Client: A proline in a target loop sits among several side chains from my binder's second helix. What would improve the fit there and nearby?

The target is a cupin type-2 domain-containing protein: MIINPENVPSRTSSIYPAEFQPLVIGRVKQALGNAAGLRNFGVNLVTLAPGSCSALRHWHTKQDEFIYLIQGEVTLVTNAGEQILKPGMMAGFAAGKADGHQLVNHSQALVVYLEVGDRTADDEAYYPDDDLVAKSDAGGNRIFTHQDGALYET

My starting minibinder, 85 residues long, is: SNFFDNMSEDEIADELKKHFRKRVNRLIKYAKLKGEADEDTLMKAVDYMIEVFELDGKENGVTDKKWKEVKKSMKKYAREEIKKQ

Consultant: That is the target's Pro50, in a site made mostly of loops. All structures and binding changes here are computer predictions, not laboratory measurements. Each candidate is compared with the parent sequence, the best design up to that point.

Client: Take Thr41Glu, in the binder's second helix. The threonine rests against the target's Gln108.

Consultant: It ranks about level, so the parent stays. Glutamate only grazes Gln108, which suggests the threonine's contact contributes little.

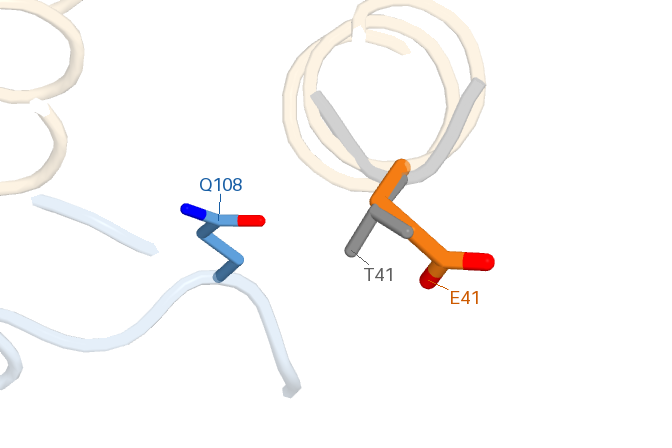
Thr41Glu beside the target's Gln108, with the old side chain gray, the new one orange and target residues blue. In every panel, a dashed line is a polar contact in that particular model; only those that persist from model to model count as bonds in the text.

Client: What about Phe3Tyr with Arg26Ile? Phe3, near the binder's N-terminus, lies against the target's Gln21 and Pro22, with a backbone hydrogen bond to Gln21. Arg26, in the first helix, hydrogen-bonds to the target's Gly51 backbone.

Consultant: This candidate ranks higher and becomes the parent sequence. Tyrosine keeps the ring's contacts, while isoleucine makes no steady ones. The arginine's hydrogen bond appears dispensable, but the contacts don't explain the gain, and neither substitution can be credited alone.

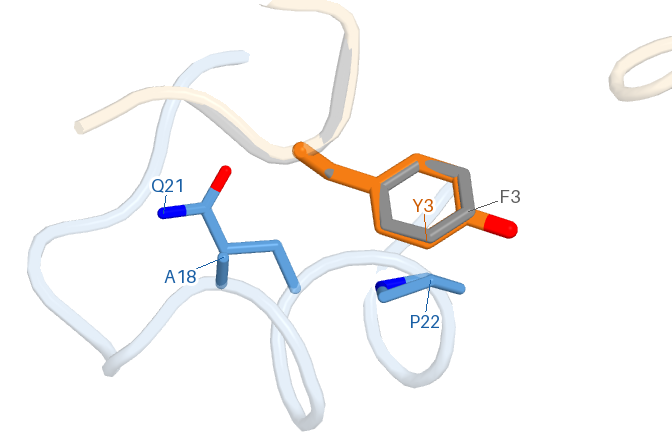
Phe3Tyr with the target's Ala18, Gln21 and Pro22.

Client: And Met49Ile, in the second helix? The methionine leans on the target's Pro50.

Consultant: It outperforms the parent in silico and is carried forward. Isoleucine still covers Pro50, and the binder's Ile26 now meets the target's Gly51. A compact, less flexible hydrophobic side chain probably fits the proline ring more snugly.

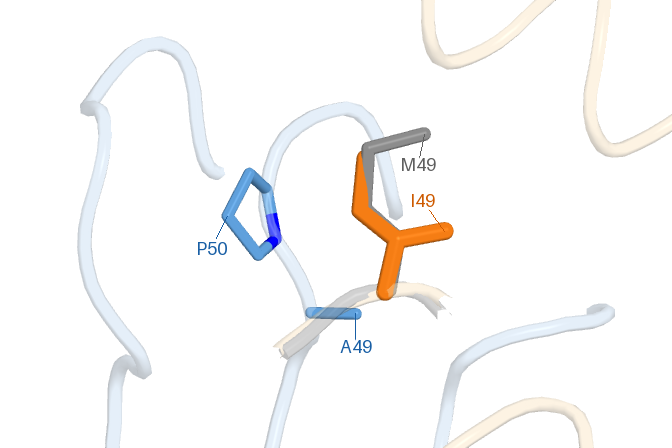
Met49Ile with the target's Ala49 and Pro50.

Client: Consider Leu55Asn with Glu59Met, further along that helix. Leu55 touches the target's Val28, and Glu59 hydrogen-bonds to both the side chain and backbone of the target's Thr12.

Consultant: The pair ranks far lower and is dropped. Asparagine has no steady partner, methionine merely brushes Thr12, and contacts shift elsewhere. Losing the hydrogen bonds is a plausible cause, though a hydrophobic contact disappears with them.

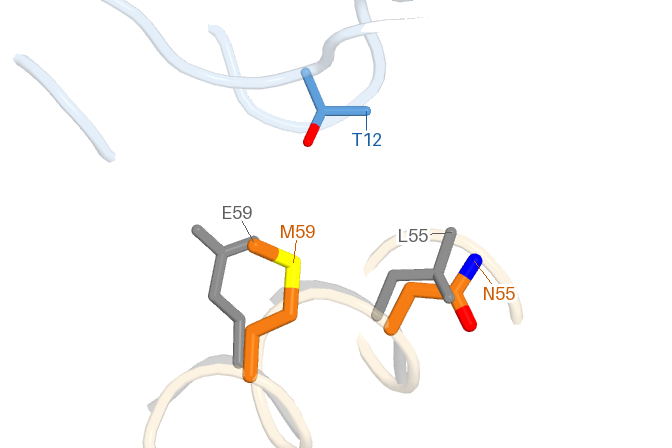
Glu59Met and Leu55Asn near the target's Thr12, with the old binder laid onto the new pose.

Client: How does Ile49Lys fare, replacing the isoleucine on the target's Pro50?

Consultant: It underperforms badly in silico, so Ile49 stays. The prediction cannot place this binder with confidence, leaving no new contacts to interpret. Presumably a charged group is hard to accommodate against the nonpolar proline ring.

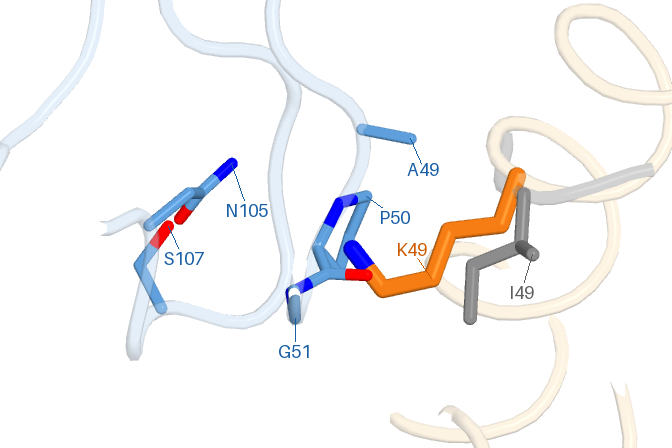
Ile49Lys laid onto the earlier design's pose, with the target's Ala49, Pro50, Gly51, Asn105 and Ser107.

Client: Suppose the second helix takes Val52Ile and Asp56Val. Val52 sits against the target's Gly26 and Ala49, while Asp56 touches and hydrogen-bonds to the target's Thr12.

Consultant: Together they rank higher, giving a new parent sequence. Ile52 keeps both contacts and also reaches the target's Val28. Val56 rests on Thr12 without the hydrogen bond, and the binder's Phe53 loses touch with Gly26. Fuller nonpolar packing may explain the gain, but the two contributions can't be separated.

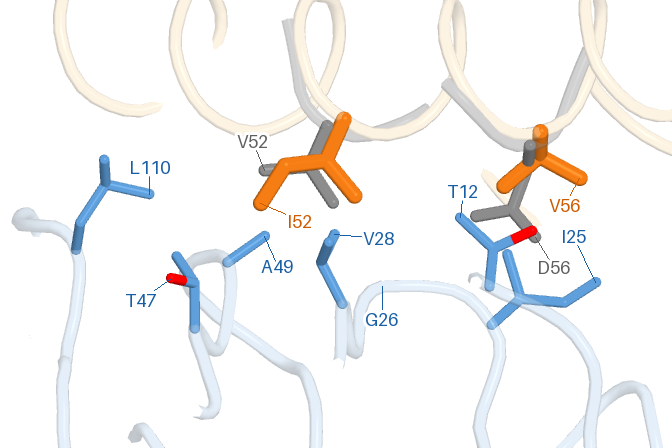
Val52Ile and Asp56Val with the target's Thr12, Ile25, Gly26, Val28, Thr47, Ala49 and Leu110.

Client: What of Asp10Ser with Leu55Lys? Asp10, in the binder's first helix, has no steady target contact, and Leu55 lies on the target's Val28.

Consultant: The ranking is essentially unchanged, and neither is kept. The serine stays clear, while lysine skims the target's Ser10, Thr12 and Val28. Position 55 looks tolerant, which points toward Glu59Met as the larger problem in the earlier pair, without proving it.

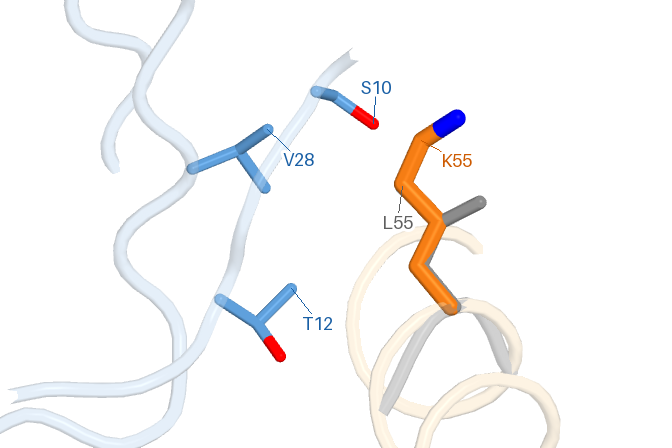
Leu55Lys with the target's Ser10, Thr12 and Val28.

Client: Then Ile26Glu with Ile49Glu? These isoleucines contact the target's Gly51 and Pro50, respectively.

Consultant: That candidate falls far lower in the ranking and is set aside. Glu49 still lies on Pro50, Glu26 has no steady contact, and the binder's Arg23 loses its hydrogen bond to the target's Pro22 backbone. As with lysine, burying charge at position 49 probably costs too much, although Glu26 may share the blame.

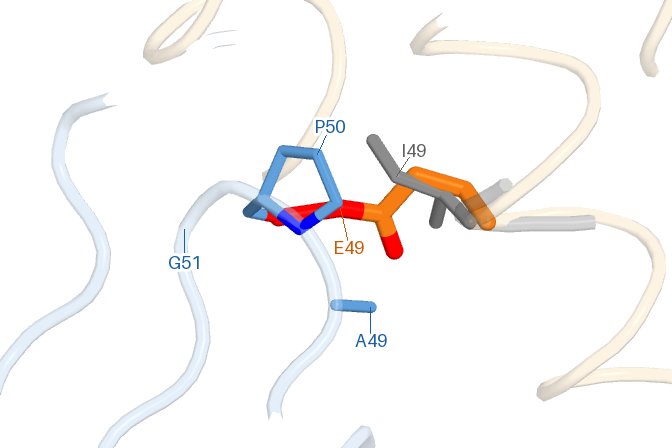
Ile49Glu with the target's Ala49, Pro50 and Gly51.

Client: How about Tyr3Lys with Ile26Val? The tyrosine lies across the target's Gln21 and Pro22, and the isoleucine touches its Gly51.

Consultant: It underperforms in silico, so both parent residues remain. Lysine keeps the backbone hydrogen bond to Gln21 and the Pro22 contact but no longer packs against Gln21. Valine falls short of Gly51, and the binder's Arg23 trades the Pro22 backbone for that of Pro50. Either lost packing contact could matter.

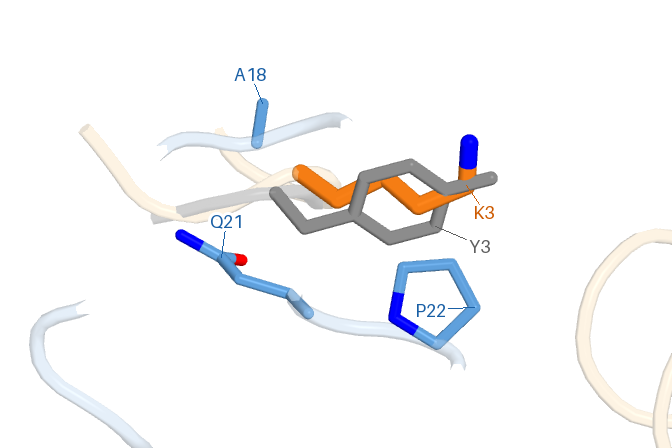
Tyr3Lys with the target's Ala18, Gln21 and Pro22.

Client: What happens with Ala45Val and Ile52Arg, both in the second helix? Ala45 touches the target's Gln108, and Ile52 spans its Gly26, Val28 and Ala49.

Consultant: They rank much lower and are discarded. Val45 touches Pro50 as well as Gln108, but Arg52 retains only Gly26, and several contacts rearrange around the target's Gln21, Pro22 and Ile25. A long, charged side chain likely suits this nonpolar patch poorly, though valine could also crowd the interface.

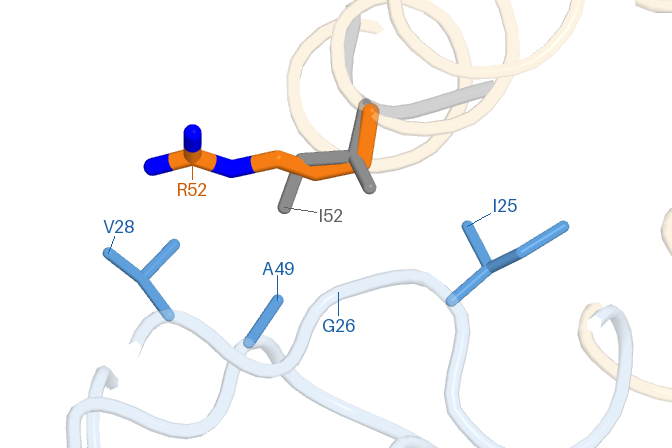
Ile52Arg with the target's Ile25, Gly26, Val28 and Ala49, the old binder laid onto the new pose.

Client: At the binder's N-terminus, what about Asn2Arg with Tyr3Val? Asn2 grazes the target's Gln21, and Tyr3 covers Gln21 and Pro22.

Consultant: The parent outperforms this candidate in silico and stays. Arginine only brushes the target's Ala18 and Gln21. Valine keeps the tyrosine's partners, but the binder's Ser1 loses its backbone hydrogen bond to Gln21, and Leu55 leaves the target's Val28. An aromatic ring may cover this spot better than valine or lysine, though neither replacement appears alone.

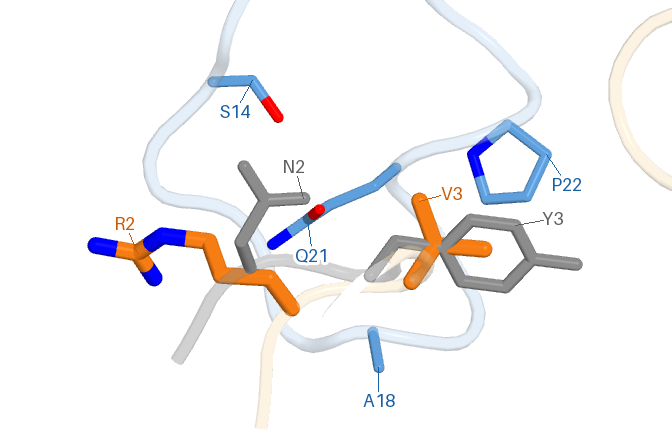
Tyr3Val and Asn2Arg with the target's Ser14, Ala18, Gln21 and Pro22.

Client: And Asp38Glu? That aspartate sits in a binder loop, with no steady target contact.

Consultant: It ranks alongside the parent, which is retained. Glutamate makes no steady contact either, and keeping the same charge away from the interface would be expected to change little.

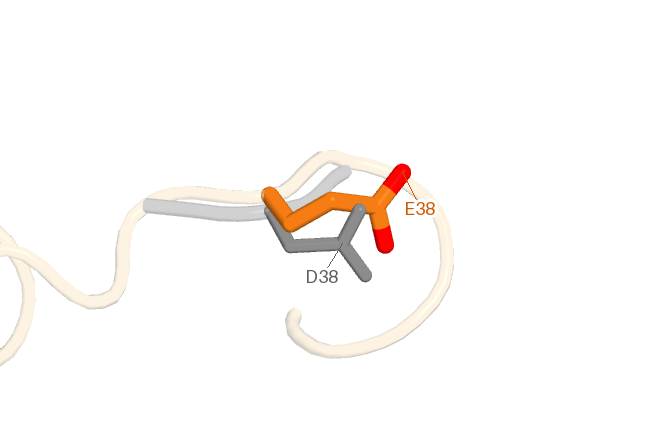
Asp38Glu, with no target residue close enough to be drawn.

Client: What does Tyr30Leu do? This first-helix tyrosine rests against the target's His106.

Consultant: There is no real change in rank, and Tyr30 stays. Leucine hardly reaches His106. The binder's Ile26 and Leu42 also lose their contacts, and Arg23 switches from the target's Pro22 backbone to Pro50. The ring on His106 seems optional, and those other contacts appear to have some slack.

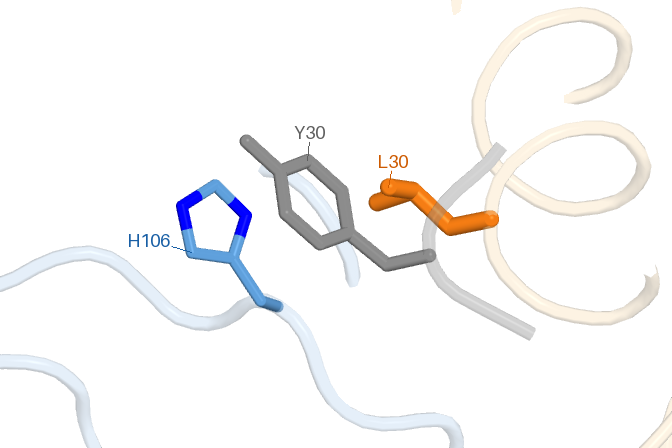
Tyr30Leu beside the target's His106.

Client: Take Phe53Tyr with Glu59Ile, in the second helix. Phe53 contacts the target's Ile25, while Glu59 lies against its Arg11 and Thr12 and hydrogen-bonds to Thr12.

Consultant: This one ranks lower and is not adopted. Tyrosine stays on Ile25, but isoleucine touches the target's Ser10 instead, with no hydrogen bonds to Thr12. The binder's Ser1 and Lys34 lose hydrogen bonds too. Like methionine, isoleucine cannot stand in for a carboxylate, which may explain both declines, although the tyrosine's effect is unknown.

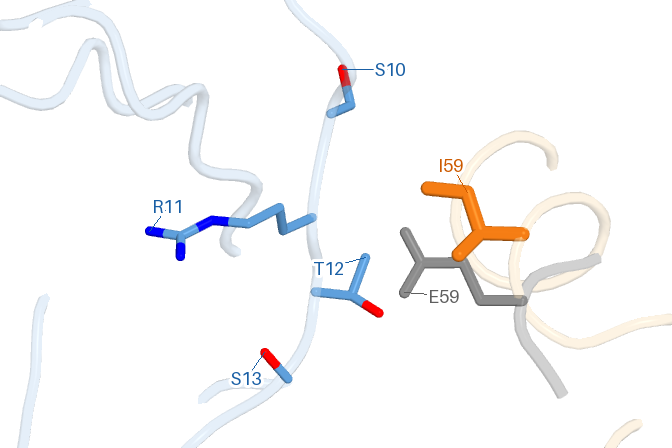
Glu59Ile with the target's Ser10, Arg11, Thr12 and Ser13.

Client: What about Arg23Leu with Ile26Trp, in the first helix? Arg23 hydrogen-bonds to the target's Ser52 and the backbones of its Pro22 and Ile25. Both binder residues touch its Gly51.

Consultant: The candidate underperforms by a wide margin in silico and is rejected. The binder takes a different pose, with Leu23 on the target's Tyr68 and Leu114, and Trp26 on its Phe66 and Val116. Removing arginine's hydrogen bonds may unseat it, or the enlarged hydrophobic patch may draw it elsewhere.

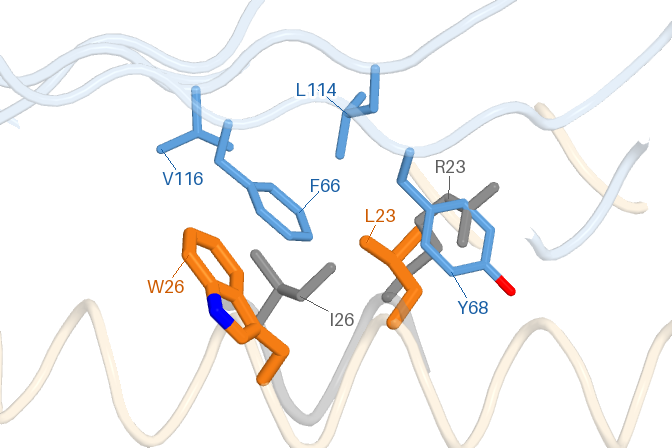
Arg23Leu and Ile26Trp with the target's Phe66, Tyr68, Leu114 and Val116, the old binder laid onto the new pose.

Client: And Ala45Leu, replacing the small side chain against the target's Gln108?

Consultant: It ranks far lower, so alanine stays. No reliable binding arrangement emerges. The helix probably passes too close to the target here to fit leucine, which is also consistent with the poor showing of the pair containing Ala45Val.

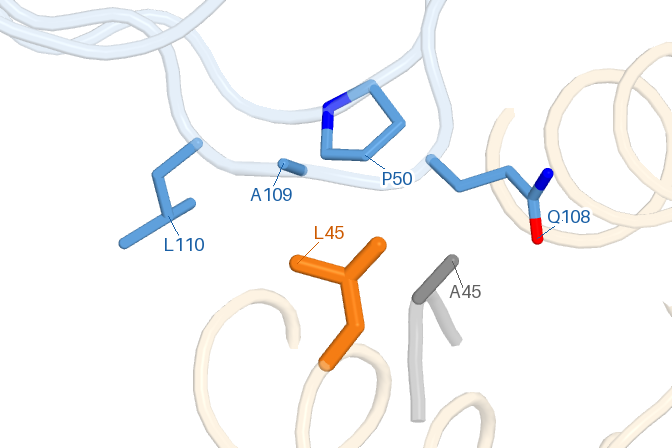
Ala45Leu with the target's Pro50, Gln108, Ala109 and Leu110.

Client: Which design comes out best overall?

Consultant: The one carrying Phe3Tyr, Arg26Ile, Met49Ile, Val52Ile and Asp56Val. It ranks far higher than the start, and its interface is predicted with confidence.

Its sequence is: SNYFDNMSEDEIADELKKHFRKRVNILIKYAKLKGEADEDTLMKAVDYIIEIFELVGKENGVTDKKWKEVKKSMKKYAREEIKKQ

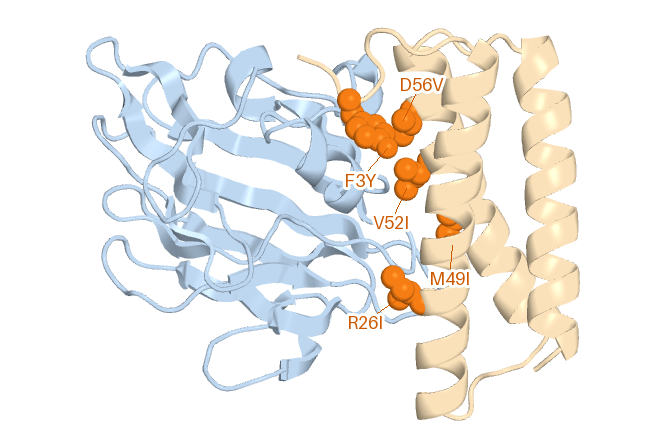
The final complex, with the target pale blue, the binder pale orange and side chains that differ from the start as orange spheres.

Client: So what does this target want from a binder?

Consultant: The predictions favor a close-fitting nonpolar face on the second helix. The binder's Ile49 covers the target's Pro50, Ile52 spans Gly26, Val28 and Ala49, and Val56 meets Thr12. Alanine at position 45 appears to let that helix sit close. Tyr48 on the target's Pro50, Ala109 and Leu110, and Phe53 on its Ile25, complete the face, though their individual importance is untested.

Around it, the predictions favor keeping Arg23 for hydrogen bonds to the target's Ser52 and nearby backbone, Glu59 for those to Thr12, an aromatic ring at position 3 against Gln21 and Pro22, and isoleucine at 26 beside Gly51. Those preferences all rest on paired substitutions. Binder positions 10, 30, 38, 41 and 55 look more forgiving.

For predicted binding, the clearest things to avoid are charge at position 49 and bulk at 45, followed by charge at 52 and hydrophobic replacements for Arg23 or Glu59.